Interviewer: The target is the ribonuclease E inhibitor RraB from Motilimonas, or possibly one domain of it: MNMESIPKDADGMSLINLREHGSNLSKPMEIDFFVAVPNPEIGALLKPLIEPLGFECSLEQDEETSDWTLYCFILVIPAYATIIDIQKRLNDISNPYGAKSDGWGTFGNASLAGELFKADS

The starting design is a 66-residue minibinder: RLRILAVRRVEIGGAPYVYVSVRFDDPDGRPVDADYFFPLDADAGPDVALIISIGDEPYTLYLPRL

Predicted starting complex, target first:
């Protein structure tokens, strides 16, 4: 048994899945965190509030649903507590404006996946 | 760099799907956008990894709950 105990909720299961497919959870990983916003004006307002925390944000509209999402990109070591803390911080910033954290996604940081992007070279 | 443009759970005909849109540079440095729809198997759970085929190359997108 390793020393790490990752909770088996949705966030934890995603981290376990990343590790089992070759990602290193002790090294930086490129992760997009999603913030659902009610309109593009709120997205534009939130972007300068979120980016100083270390994110690069992009506001996009889903063509199918017309919903707006602020995609908050960060390079971070993805400890479970960090993933949970980021989502809570995004909620705290966003909730006063009717927006909310809406999940996250990543391609991981396995050497094979990272080499396909060649970002580190 | 592979960039996520959209990730959403959608229902088509009452069945759950994940819609994914990505932007990537091909080996020649040209930007390409691609859209994907993945059926969600109720037995497999909604937070499984999604294998995205871009050209002949597989990429795996990992997502928690949708």
């Amino acid at each position: 048994m390793n020393m790490e105990s990752i909770p088996k909720d949705a966030d934890g299961m995603s981290l376990i899945n990343l590790r089992e497919h070759g990602s290193n959870l002790s090294k930086p990983m490129e992760i997009d965190f999603f913030v659902a916003v009610p309109n593009p004006e709120i997205g534009a307002l939130l972007k300068p509030l979120i980016e100083p925390l270390g994110f690069e944000c992009s506001l996009e509209q889903d063509e199918e649903t017309s919903d707006w999402t602020l995609y908050c990109f960060i390079l971070v070591i993805p400890a479970y507590a960090t993933i949970i803390d980021i989502q809570k911080r995004l909620n705290d910033i966003s909730n006063p404006y009717g927006a909310k954290s809406d999940g996250w996604g990543t391609f991981g940081n396995a050497s094979l996946a990272g080499e396909l992007f060649k970002a580190d070279s | 760099r592979l960039r996520i443009l959209a990730v959403r759970r959608v229902e088509i005909g009452g069945a759950p799907y994940v819609y994914v849109s990505v932007r990537f540079d091909d080996p020649d440095g040209r930007p390409v956008d691609a859209d994907y729809f993945f059926p969600l198997d109720a037995d497999a759970g909604p937070d499984v990894a999604l294998i995205i085929s871009i050209g002949d190359e597989p990429y795996t997108l990992y997502l928690p709950r949708l």

Where do they meet?

Designer: The binder's first strand lies against target strand residues including Asp32, Phe34, Asp62 and Tyr71. Its fifth strand runs along the target's Trp104 to Phe107, beside helical residues such as Ser14, Asn17 and Leu18. All structures and binding effects discussed here come from computation rather than measurement.

Interviewer: Each variant is compared with the best design so far, the parent sequence. What does G45R/P64A do?

Designer: It is predicted to be advantageous and becomes the parent sequence. In the binder's fifth strand, Pro64 rests against target Ala10 and Trp104 but has no amide hydrogen to donate. Ala64 has one, and forms a backbone hydrogen bond with Trp104. Binder Arg65 also gains a salt bridge to target Asp11, while the new loop Arg45 only grazes target Met13. The backbone bond is a plausible cause, though neither swap is tested alone.

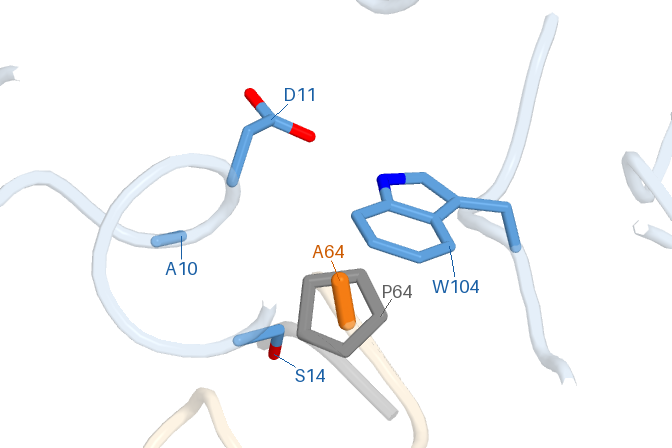
P64A near target Ala10, Asp11, Ser14 and Trp104, with the old side chain gray, the new one orange and target residues blue. The close-ups each come from a single predicted structure, whose polar contacts are dashed; the text follows the consensus of the predictions, so the two can differ.

Interviewer: What about I4L/R8E, both in the first strand?

Designer: Predicted affinity is higher, so both swaps carry forward. Binder Leu4 keeps isoleucine's contact with target Asp32 and adds Phe34, a suitable hydrophobic partner. Binder Glu8 trades a salt bridge with target Asp62 for a hydrogen bond to Thr65, and sits near the like charges of Asp62 and Asp67. The new contacts may outweigh that repulsion.

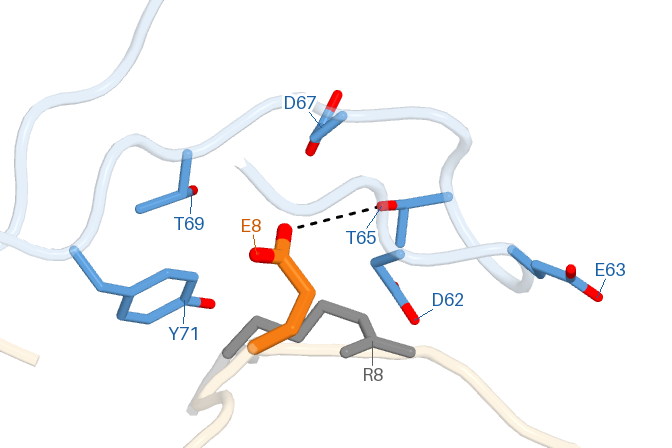
R8E beside target Asp62, Thr65, Asp67, Thr69 and Tyr71.

Interviewer: How does R9V/L61I fare?

Designer: It is a far poorer predicted binder, with no reliable placement on the target. In the parent sequence, Arg9 only brushes target Thr65, whereas Leu61 lies against Thr106 and Phe107. Isoleucine branches closer to the backbone and may fit badly there, but the swap at position 9 could also matter.

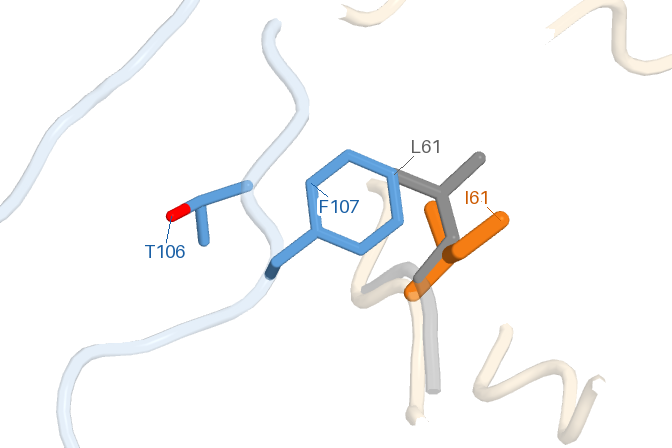
L61I with target Thr106 and Phe107.

Interviewer: And L2Q/L63A?

Designer: This pair is predicted to be severely damaging. Binder Leu2, in the opening loop, normally touches target Phe107, and binder Leu63 touches Phe34 while its backbone bonds to Ser14. The variant's position is uncertain, but a polar glutamine and a small alanine would plausibly cover those aromatic rings less well.

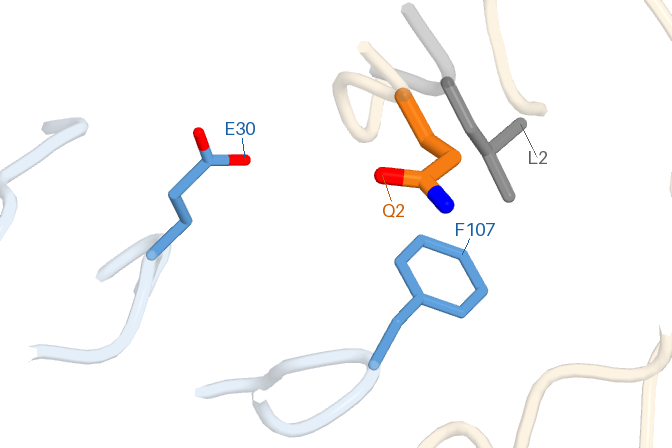
L2Q near target Glu30 and Phe107.

Interviewer: What happens with L4D/L61Y?

Designer: Predicted affinity is much lower, and no dependable complex emerges. Binder Asp4 would put a negative charge where leucine meets target Asp32 and Phe34. Binder Tyr61 would need more room than leucine beside target Thr106 and Phe107. Either could be responsible.

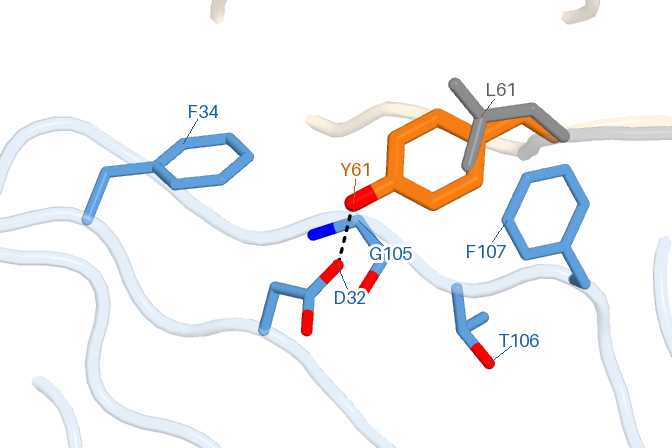
L61Y among target Asp32, Phe34, Gly105, Thr106 and Phe107.

Interviewer: What comes of L2H/Y62E/A64L?

Designer: It is expected to be a much weaker binder, and its contacts cannot be trusted. The parent sequence has Leu2 against target Phe107, Tyr62 against Asn17 and Leu18, and Ala64 against Trp104. Replacing the tyrosine ring with a charged group may be costly, though the other swaps blur the attribution.

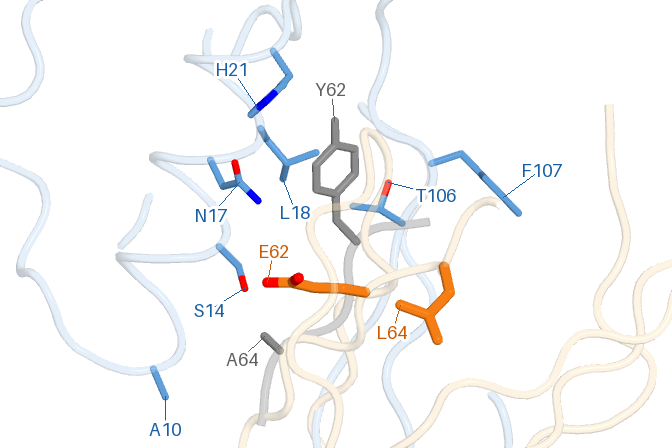
Y62E/A64L overlaid on the parent sequence's pose, near target Ala10, Ser14, Asn17, Leu18 and Thr106.

Interviewer: And Y62E/R65A?

Designer: That variant is far inferior by the score, without a credible docked arrangement. Besides the ring at binder position 62, it removes the loop Arg65 side chain, which forms a salt bridge with target Asp11 and a hydrogen bond with Gln87. Both Glu62 variants fare badly, which casts suspicion on glutamate without isolating it.

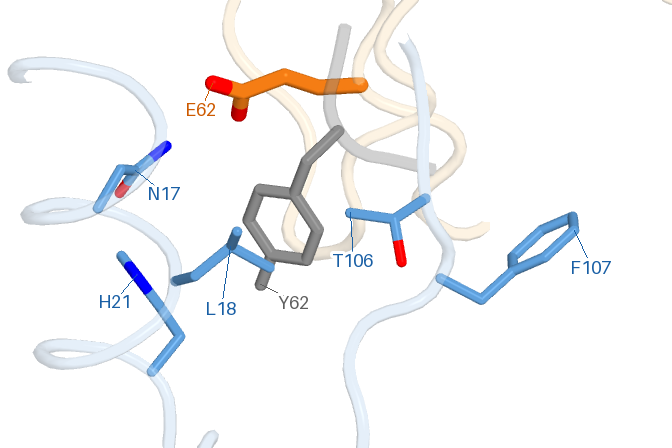
Y62E overlaid on the parent sequence's pose, with target Asn17, Leu18, His21, Thr106 and Phe107.

Interviewer: How about L2I/E8L?

Designer: It is a poorer predicted binder. Binder Ile2 still touches target Phe107. Binder Leu8 stays against target Asp62 and removes the charge repulsion, but gives up the hydrogen bond to Thr65. Binder Arg3 also loses target Phe73. A hydrophobic side chain at position 8 may be ill suited to such polar surroundings.

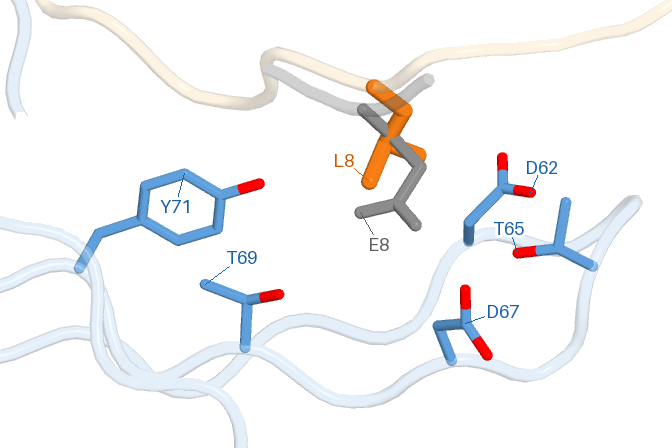
E8L beside target Asp62, Thr65, Asp67, Thr69 and Tyr71.

Interviewer: What does L2E/A64R do?

Designer: It is predicted to be highly damaging, leaving the binding geometry unresolved. Both swaps put charge where the binder has nonpolar contacts, Leu2 with target Phe107 and Ala64 with Trp104. Poorer packing against those residues is a reasonable guess.

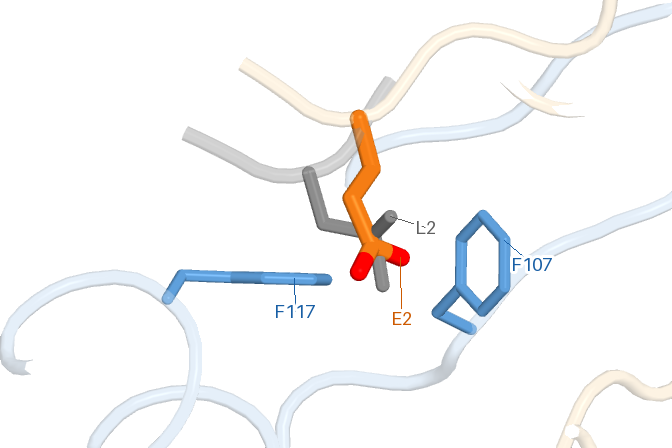
L2E with target Phe107 and Phe117.

Interviewer: And R9Q/D47V?

Designer: Predicted affinity is far lower, and the variant cannot be placed with confidence. Binder Arg9 only skims target Thr65, and Asp47, in the binder's fourth strand, only skims Met13, Ser14 and Asn17. Such faint contacts do not explain the loss, although both variants that replace Arg9 do badly.

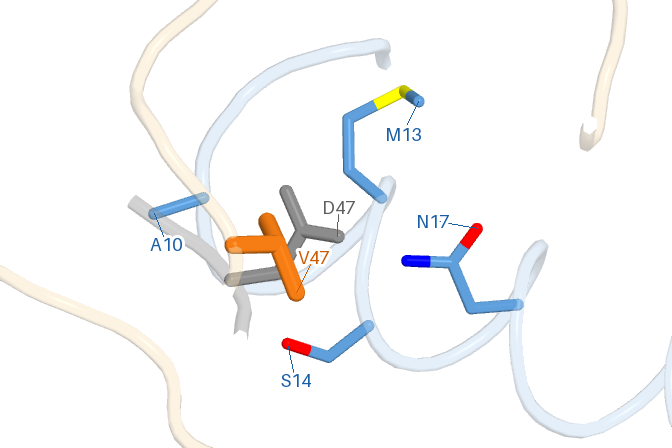
D47V near target Ala10, Met13, Ser14 and Asn17.

Interviewer: What is the outcome for E8R/Y62L/A64L?

Designer: It is predicted to be tolerated, ranking about level, so the parent sequence stays. Binder Arg8 restores the salt bridge to target Asp62. The binder shifts, however: its Leu62 meets target Phe107 instead of Asn17 and Leu18, its Leu64 makes only glancing contacts, and their backbone bonds to target Thr106 and Trp104 disappear. Gains and losses may cancel. Evidently Leu64 does not always prevent a modelled complex.

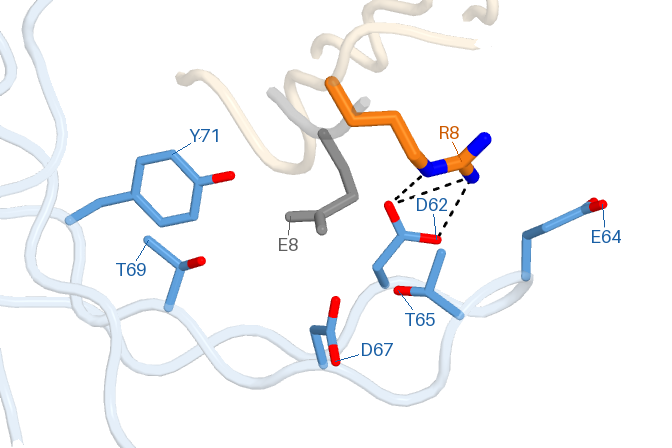
E8R beside target Asp62, Glu64, Thr65 and Asp67.

Interviewer: How does R3Y/Y62W compare?

Designer: It is inferior by the score. In the binder's first strand, Tyr3 makes less contact with target Phe73 than arginine does. Binder Trp62 retains the tyrosine's contacts, including the backbone bond to target Thr106, and adds His21 and Phe107. The loss at Phe73 may dominate, or the larger ring may fit less comfortably despite touching more.

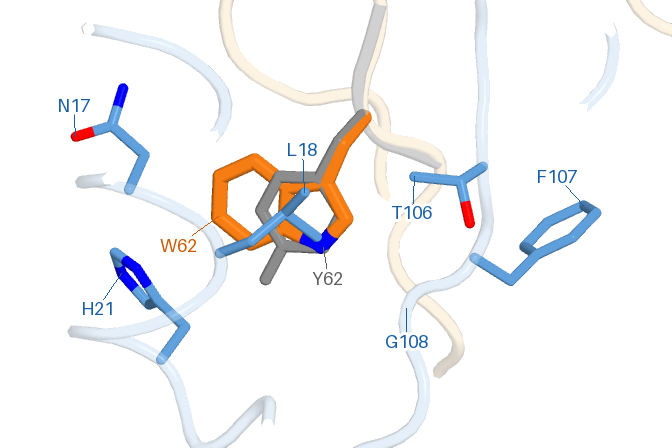
Y62W among target Asn17, Leu18, His21, Thr106 and Phe107.

Interviewer: What about R1I/R65E?

Designer: A much weaker binder is expected, with no trustworthy pose. Binder Arg1 has no steady partner in the parent sequence, but Arg65 pairs with target Asp11. Reversing that charge would turn attraction into repulsion, which seems the likelier explanation.

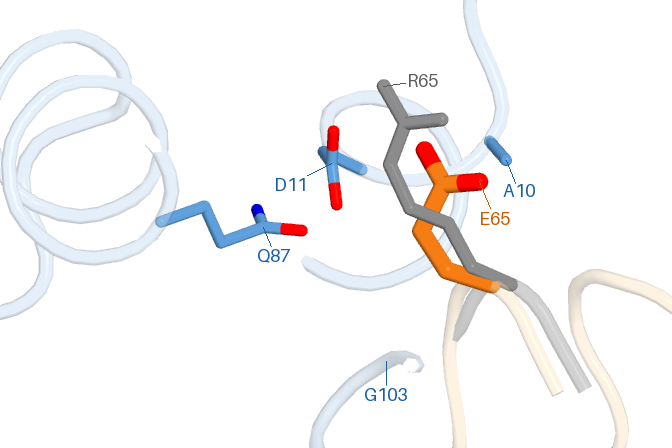
R65E with target Ala10, Asp11, Gln87 and Gly103.

Interviewer: And L5N/P46R/E57A?

Designer: This is a much poorer predicted binder, whose placement is unclear. In the parent sequence, Leu5 lightly touches target Glu60 and Tyr71, loop Pro46 rests on target Ala10, and fifth-strand Glu57 has no steady target contact. Losing proline might alter the loop, but the contacts identify no clear cause.

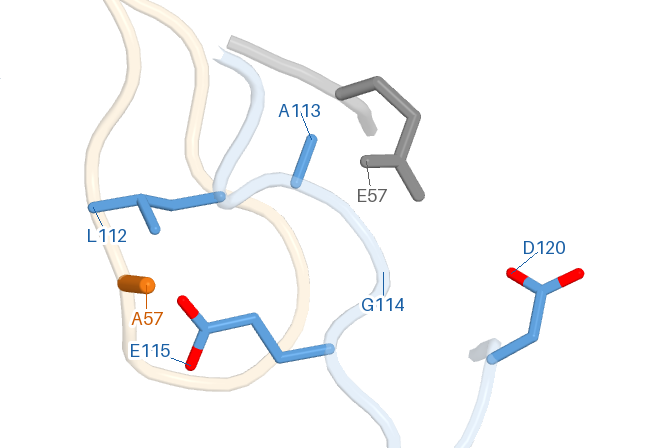
E57A overlaid on the parent sequence's pose, with target Leu112, Ala113, Gly114, Glu115 and Asp120.

Interviewer: What follows from L5A/E8R/R45D?

Designer: Predicted affinity is lower. Binder Ala5 gains a backbone hydrogen bond to target Tyr71, and Arg8 replaces repulsion with salt bridges to target Asp62 and Asp67. Binder position 45 has no steady contact before or after. These changes look favorable, so they leave the result unexplained.

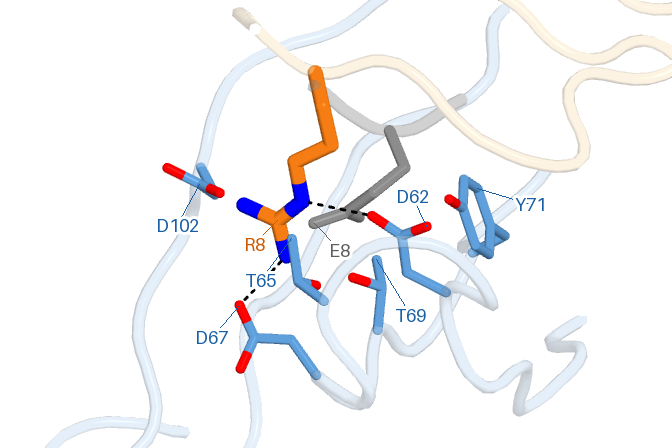
E8R near target Asp62, Thr65, Asp67 and Asp102.

Interviewer: How about I51L/L66R?

Designer: It is superior by the score and becomes the parent sequence. The binder's terminal Leu66 has no steady partner, whereas Arg66 lies against target Phe34, hydrogen bonds to Thr69 and forms a salt bridge with Asp102. Its long chain and charged tip suit that mixed surface, although binder Arg65 loses its bond to target Gln87. Fourth-strand position 51 makes no steady target contact either way, so Arg66 is the likelier contributor, without being isolated.

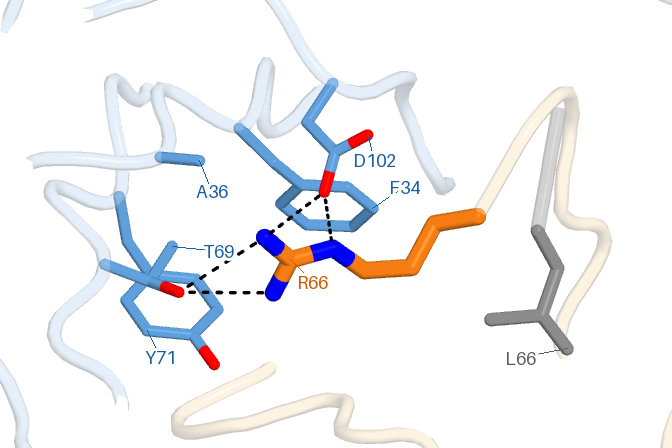
L66R among target Phe34, Ala36, Thr69, Tyr71 and Asp102.

Interviewer: What does E8R/D47A/Y62H do?

Designer: It is expected to be a far stronger binder, and all three swaps are kept. Binder Arg8 gives up glutamate's hydrogen bonds, now to target Thr69 and Tyr71, for a salt bridge with Asp62 and contacts with Glu64 and Thr65. Binder Ala47 keeps target Met13 and adds Ser14. Binder His62 preserves the contacts with target Asn17 and Leu18 and the backbone bond to Thr106, while reaching His21. Elsewhere, binder Leu5 gains a backbone bond to target Tyr71 as Val7 loses one.

Removing acidic side chains from a binder facing an acidic site may help. Since Arg8 also appears in a level variant and a poorer one, the credit belongs to the combination.

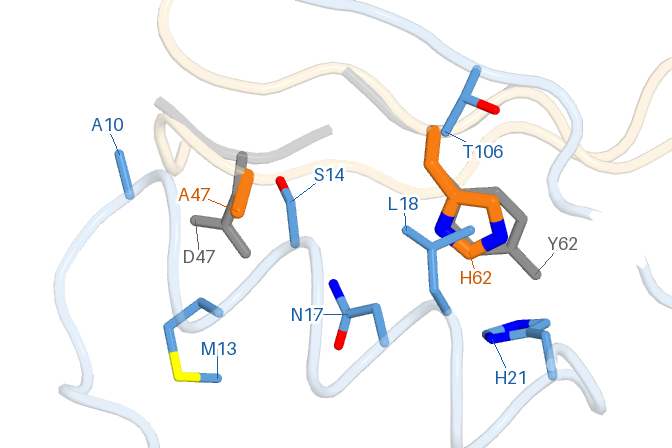
Y62H/D47A with target Met13, Ser14, Asn17, Leu18, His21 and Thr106.

Interviewer: Which design is best overall?

Designer: That last variant, which has a confidently modelled interface and is a far better predicted binder than the start. It carries I4L/G45R/D47A/I51L/Y62H/P64A/L66R, with position 8 back at its original arginine.

Its sequence is: RLRLLAVRRVEIGGAPYVYVSVRFDDPDGRPVDADYFFPLDADARPAVALLISIGDEPYTLHLARR

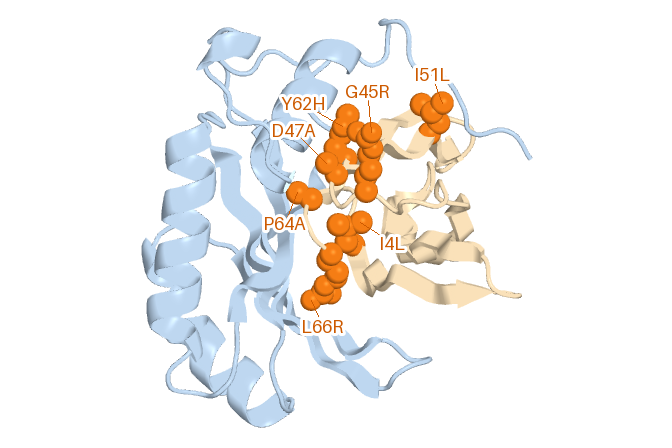
The final complex, with the target pale blue, the binder pale orange and side chains that differ from the start as orange spheres.

Interviewer: So what does this target want from a binder?

Designer: The predictions favor backbone hydrogen bonds supported by hydrophobic packing. Binder positions 62, 64 and 66 pair with the backbone of target Thr106, Trp104 and Asp102, while the first strand bonds to target Tyr71. Small Ala64 and a ring at 62, histidine in the best design, suit that arrangement; leucines at both are tolerated alongside Arg8, but with a shifted pose. Binder Leu4, Val7 and Leu63 cover target Phe34, and Leu2 and Leu61 help cover Phe107. Around them, the predictions favor binder arginines at 8, facing target Asp62, and at 65 and 66, near Asp102, with a small neutral residue at 47.

The cautions are inferences, because every variant combines swaps. The predictions disfavor polar or charged replacements for binder Leu2 and Leu4, reshaping Leu61, shrinking Leu63, glutamate at 62 or 65, and arginine at 64. They also suggest keeping binder Arg9 and Pro46, whose modest contacts may understate their role.